The target is serine acetyltransferase from Rhodopirellula sp. SM50, possibly just one domain of it: MSPPLMLYRLGNTLHRLGVPLVPKCITWTNRLLFACMIPSSAVLGRRVTLGYWALGIVIHKDAVLGDDCWIMQNVTIGRKSGEQGVPKLGRNVAVGAGAVILGNIELGDHCVVGANSVVNRSFPACSVIAGVPAKLIRELPAGQTQSHYRER

The starting design is a 68-residue minibinder: HDEDSLSSVLLFRIALLAFIAAYKVVSDKERREQIFEAVVRNVREQMSPEAAERFVEILRALRERLQQ

The site is a largely hydrophobic surface near the target's N-terminus, running from helical Pro3, Met6, Leu7 and Leu17 to Val19 and Pro20 in a loop. The binder meets it with its first two helices. Residues given by three-letter name belong to the target unless called the binder's, and all mutations are in the binder. Structures and outcomes alike are computed, not measured: each mutation's effect is inferred from a prediction of the complex. Each round starts from the best design so far, the baseline.

Round 1 tests L10I/Q34H, which seems not to matter for predicted binding. In helix 1, the binder's Leu10 lies against Pro3 and Phe34, whereas isoleucine only grazes Leu33. Position 34 brushes Leu17 either way. These contacts appear dispensable, and the baseline stays.

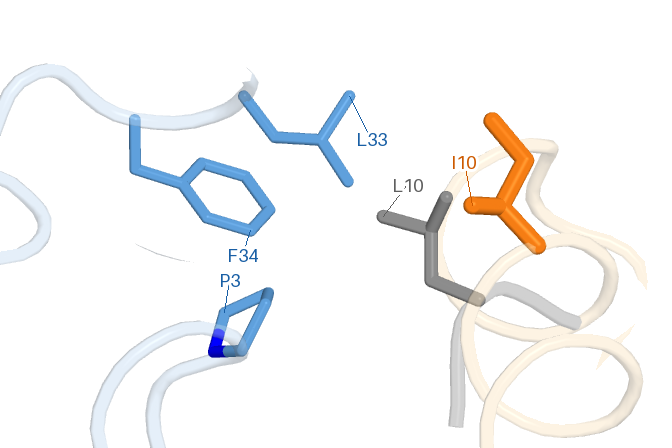
L10I near target Pro3, Leu33 and Phe34, with the old side chain gray, the new one orange and target residues blue. Only one of the repeated predictions is pictured each time, with dashes for its possible hydrogen bonds; the discussion ignores those that don't recur across predictions.

In round 2, the A18I/R31I mutant looks like a step backward in the model. Isoleucine at 18 turns light contacts with target Leu10 and Ile26 into real packing. But the binder's Arg31, in helix 2, hydrogen-bonds to the backbone of Leu17 and Gly18, which an isoleucine side chain cannot do. The bond from position 42 to Thr13 also goes. Lost hydrogen bonds may outweigh the added packing.

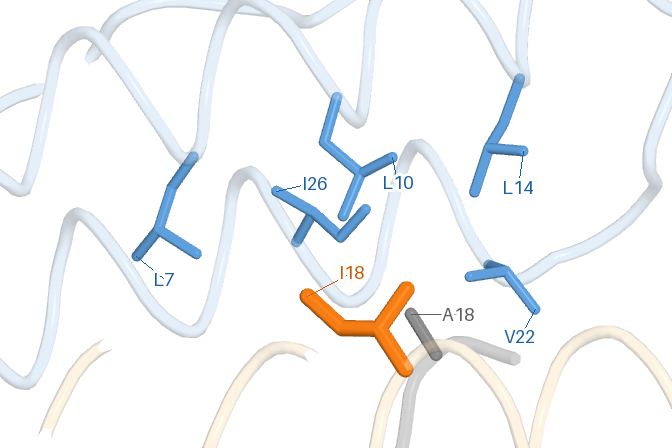
A18I with target Leu7, Leu10, Leu14, Val22 and Ile26.

From what the model says, E3M/R31A/I35Q in round 3 likely diminishes binding greatly. The binder cannot be placed reliably, so we can reason only from the old contacts. Position 3 had no steady partner, but alanine removes the hydrogen-bond donor at 31, and polar glutamine replaces the isoleucine resting on Val19.

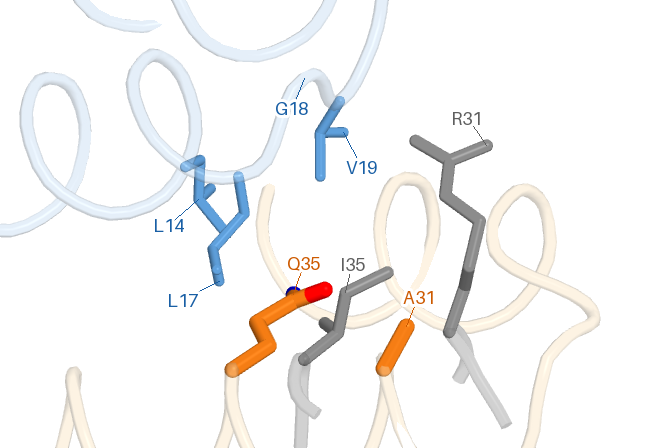
I35Q and R31A with target Leu14, Leu17, Gly18 and Val19.

Round 4's variant, E3Q/A15L/I35T/A38S, has far lower predicted affinity than the baseline, and its placement is also uncertain. Hydroxyl groups arrive at 35 and 38, which faced the nonpolar Val19 and Leu17, while position 15 grows beside target Leu10. Polarity or crowding could be responsible.

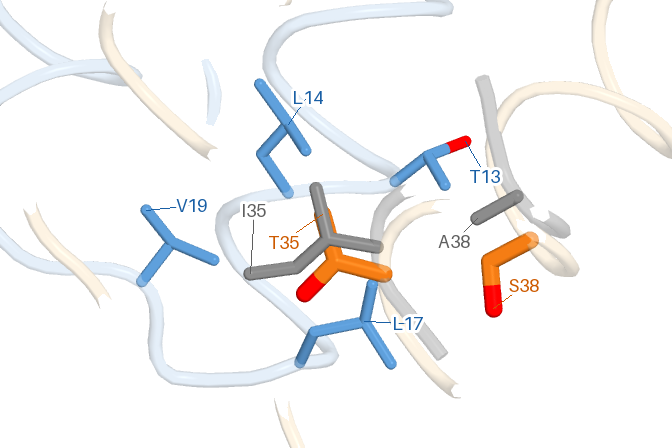
I35T and A38S with target Thr13, Leu14, Leu17 and Val19.

The computed affinity conferred by A21L/I35L/Q46L in round 5 trails the baseline's by a wide margin, with no trustworthy complex to inspect. The original residues lay near Val22, on Val19, and on Met1 and Met6, respectively. Leucine suits such nonpolar partners chemically, so shape may be the problem.

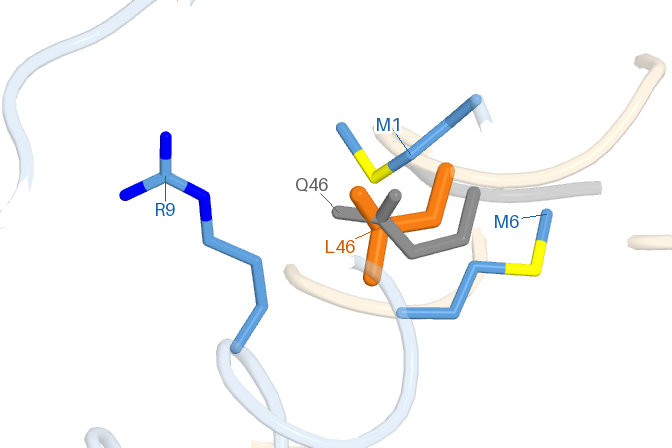
Q46L with target Met1, Met6 and Arg9.

Round 6 brings A15T/N42H, which seems to help predicted binding. Threonine at 15, in helix 1, settles against target Leu10, which alanine hardly reached. In helix 2, histidine at 42 trades asparagine's hydrogen bond to Thr13 for packing against Arg9 and Leu10. Covering that leucine from both helices plausibly explains the gain, and both mutations enter the baseline.

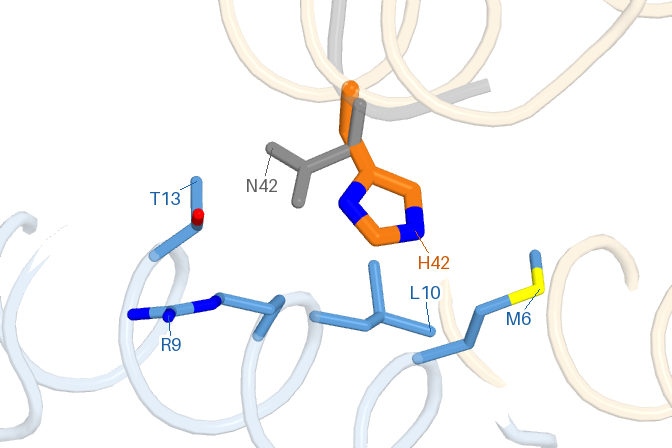
N42H with target Met6, Arg9, Leu10 and Thr13.

In round 7, the S7K/L11I/I14Y/I35L mutant looks like a large step backward in the prediction. Lysine at 7 gains Pro3, position 11 keeps Pro3, Met6 and Leu7, and tyrosine at 14 adds Ile26 and a hydrogen bond to Thr29. However, leucine at 35 only skims Val19, and contacts from 10 to Leu33 and from 46 to Met6 disappear. New contacts do not guarantee a better design.

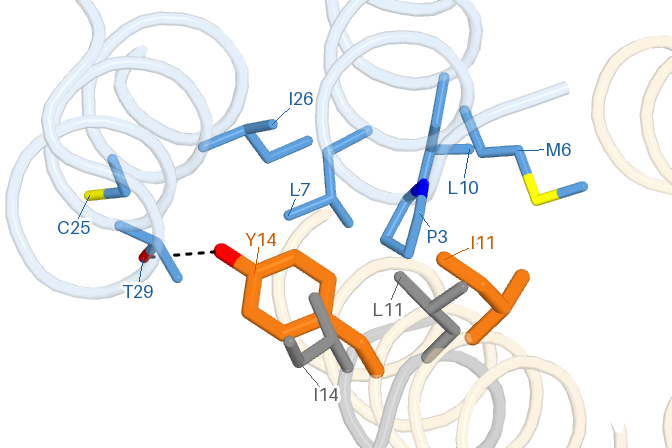
I14Y and L11I with target Pro3, Met6, Leu7, Leu10, Cys25, Ile26 and Thr29.

According to the model, round 8's A22I/V26I/R31E likely weakens binding severely, leaving no dependable arrangement. Positions 22 and 26 both grow next to Val19 and may crowd it. Glutamate at 31, unlike arginine, cannot donate hydrogen bonds to backbone carbonyls.

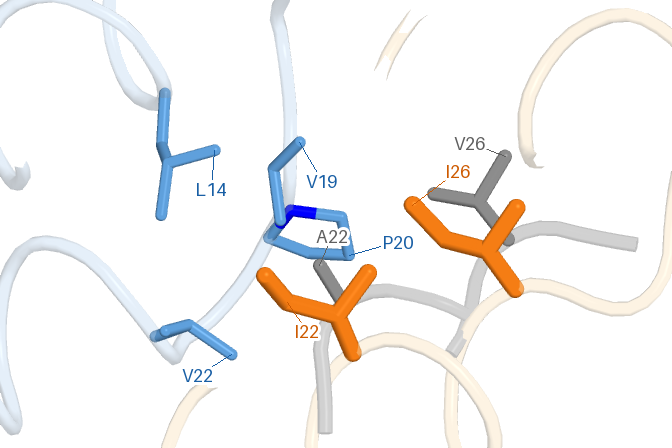
A22I and V26I with target Leu14, Val19, Pro20 and Val22.

For D4E/L10A/H42F/Q46S in round 9, predicted affinity is similar to the baseline's. Phenylalanine at 42 adds Met6 to histidine's partners, while serine at 46 loses Met1 and most of its hold on Met6. Alanine at 10 gives up Leu33, and position 4 stays off the target. Gains and losses may cancel, and nothing is kept.

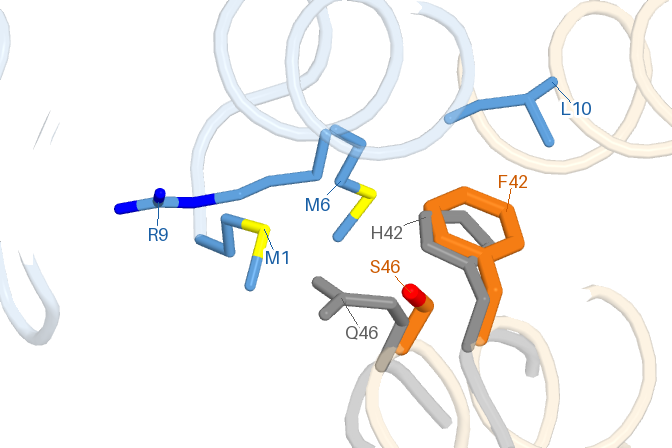
H42F and Q46S with target Met1, Met6, Arg9 and Leu10.

The modelled affinity of round 10's L11Y/T15I/I35Y falls far short of the baseline's, and no credible complex emerges. All three positions already fit against the target: 11 on Pro3, Met6 and Leu7, 15 on Leu10, and 35 on Val19. Larger side chains may not have room.

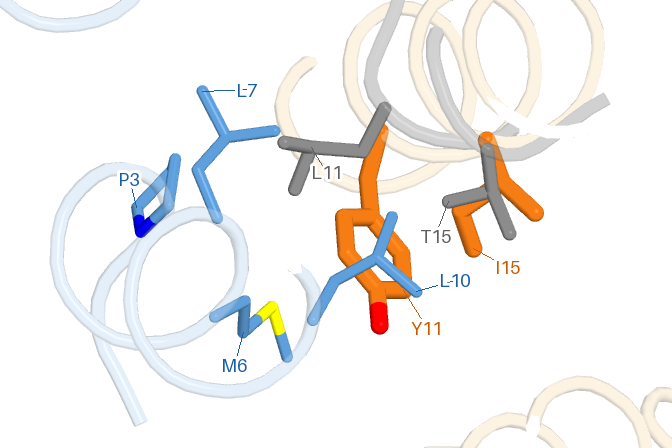
L11Y and T15I with target Pro3, Met6, Leu7 and Leu10.

Round 11 introduces H1G/V25L/R31K/M47F, which appears to help binding in the model. Leucine at 25 keeps Pro20 and reaches Leu21. Phenylalanine at 47, in a loop, meets Met6 where methionine had no steady contact. Lysine at 31 still bonds to the Leu17 backbone, and position 1 stays free. Position 22 takes over from 26 on Val19. Wider hydrophobic coverage is a plausible cause, and all four mutations are carried forward.

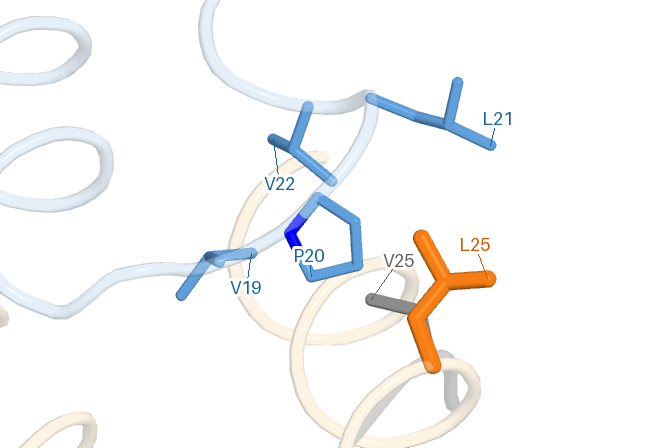
V25L with target Val19, Pro20, Leu21 and Val22.

In round 12, the L11Y/A18M/I35Q mutant looks like a major setback for predicted binding. Tyrosine at 11 loses Pro3, methionine at 18 presses against Val22, Cys25 and Ile26, and glutamine at 35 still meets Val19. Elsewhere, position 22 leaves Val19 and the hydrogen bond from 31 breaks, suggesting that the binder shifts to accommodate the changes.

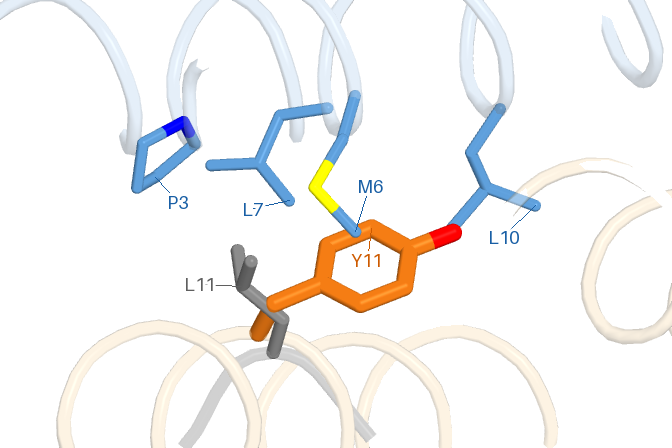
L11Y with target Pro3, Met6, Leu7 and Leu10.

The model indicates that A18S/A21F, round 13, likely has little effect on binding. Serine keeps alanine's faint contacts, and even phenylalanine at 21 only brushes Val22, so that position probably points away from the interface. The baseline stands.

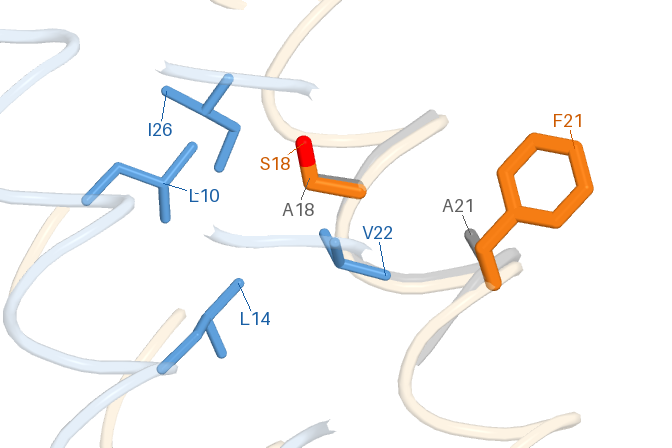
A18S and A21F with target Leu10, Leu14, Val22 and Ile26.

Round 14's variant, H42F/S48K/I58E/Q67N, has much the same computed affinity as the baseline. Only position 42 touches the target, and phenylalanine again adds Met6 without evident benefit. Either ring seems adequate, and histidine stays.

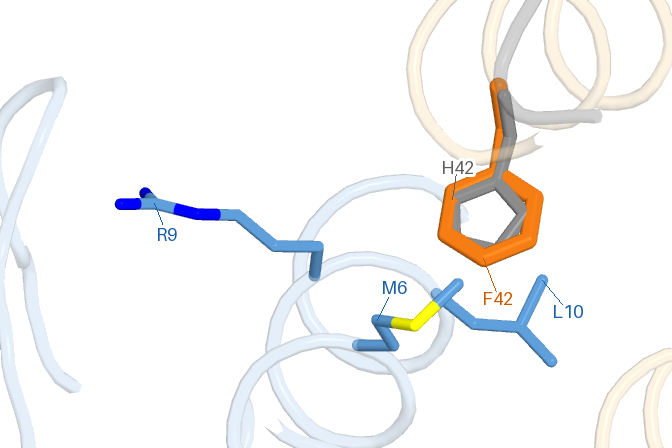
H42F with target Met6, Arg9 and Leu10.

The predicted affinity conferred by V26L/I35M in round 15 roughly equals the baseline's. Methionine at 35 moves from Val19 to Leu14 and Leu17, while leucine at 26 closes on Val19. One may compensate for the other, but neither is kept.

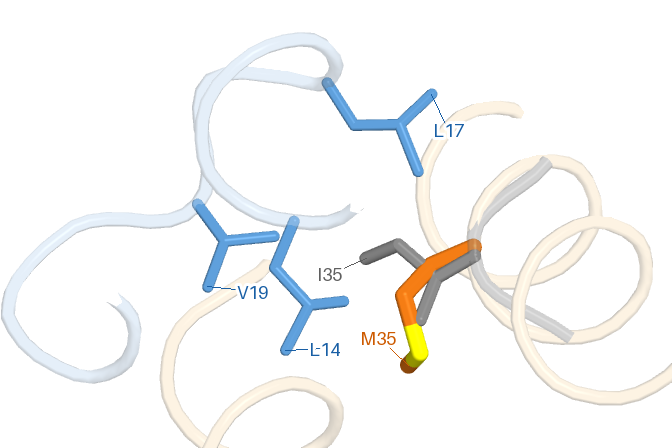
I35M with target Leu14, Leu17 and Val19.

Round 16 tests A22L/I35Y, which seems to hurt predicted binding badly. Leucine at 22 leaves Val19 for Leu14, and tyrosine at 35 covers Leu17 as well as Val19. The hydrogen bond from 31 is lost, perhaps because the extra bulk displaces the binder from this loop.

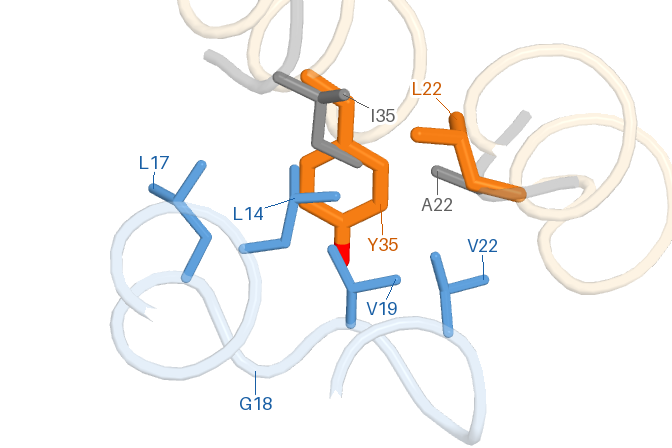
I35Y and A22L with target Leu14, Leu17, Gly18, Val19 and Val22.

In round 17, the L11M/K31E/A38S/F47L mutant looks like a step backward in modelled affinity. Methionine at 11 keeps leucine's partners and adds Phe34, while serine at 38 changes little. Glutamate at 31 loses the backbone bond and leucine at 47 loses Met6, which are the likeliest costs.

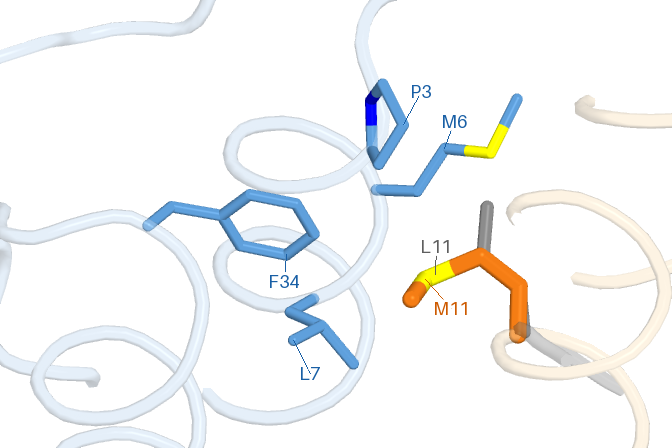
L11M with target Pro3, Met6, Leu7 and Phe34.

From what the model says, S7I/A22S/Q46S in round 18 likely enhances binding. Isoleucine at 7, in helix 1, fits against Pro3 and Trp53, which serine only grazed. Serine at 22 keeps Val19, and serine at 46 keeps Met6 while releasing Met1. Position 26 regains Val19, and 42 reaches Met6. The new hydrophobic contact at 7 is an appealing explanation, though it is never tested alone. All three mutations are kept.

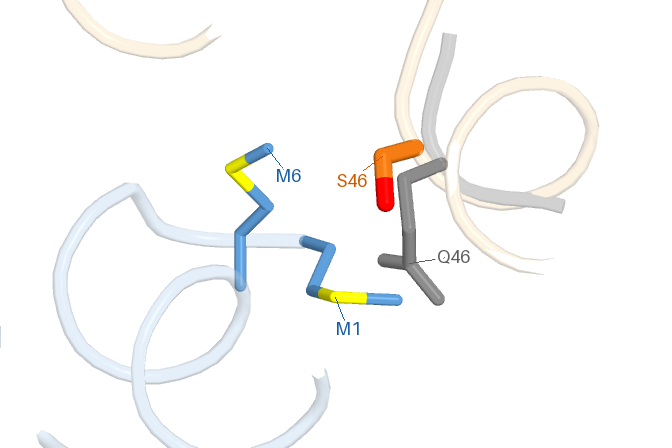
Q46S with target Met1 and Met6.

The best design combines rounds 6, 11 and 18. Its interface is confidently modelled, and it is predicted to bind far better than the start: GDEDSLISVLLFRITLLAFIASYKLVSDKEKREQIFEAVVRHVRESFSPEAAERFVEILRALRERLQQ

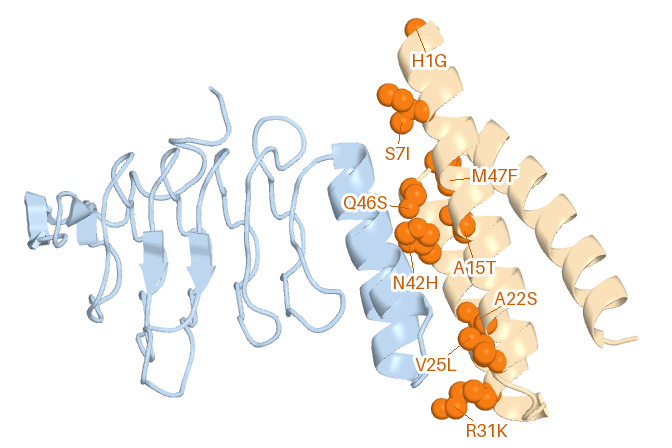
The final complex, with the target pale blue, the binder pale orange and side chains that differ from the start as orange spheres.

Because mutations come in groups, what this target wants is an inference. The predictions favor close-fitting, mostly nonpolar coverage. On the binder's first helix, that means isoleucine at 7 for Pro3 and Trp53, aliphatic residues at 11 and 14 around Leu7, threonine at 15 for Leu10, and leucine at 25 for Pro20 and Leu21. Val19 is best served by a small residue at 22, with valine at 26 and isoleucine at 35. They also favor lysine or arginine at 31 to bond with the Leu17 backbone, a ring at 42 against Arg9 and Leu10, and phenylalanine at 47 on Met6, beside which serine suffices at 46.

The predictions argue against removing the donor at 31, putting tyrosine at 11, or adding bulk at 18 or 22. Position 35 deserves particular care: every variant with glutamine, threonine, leucine or tyrosine there fares far worse, and only methionine, paired with V26L, holds level.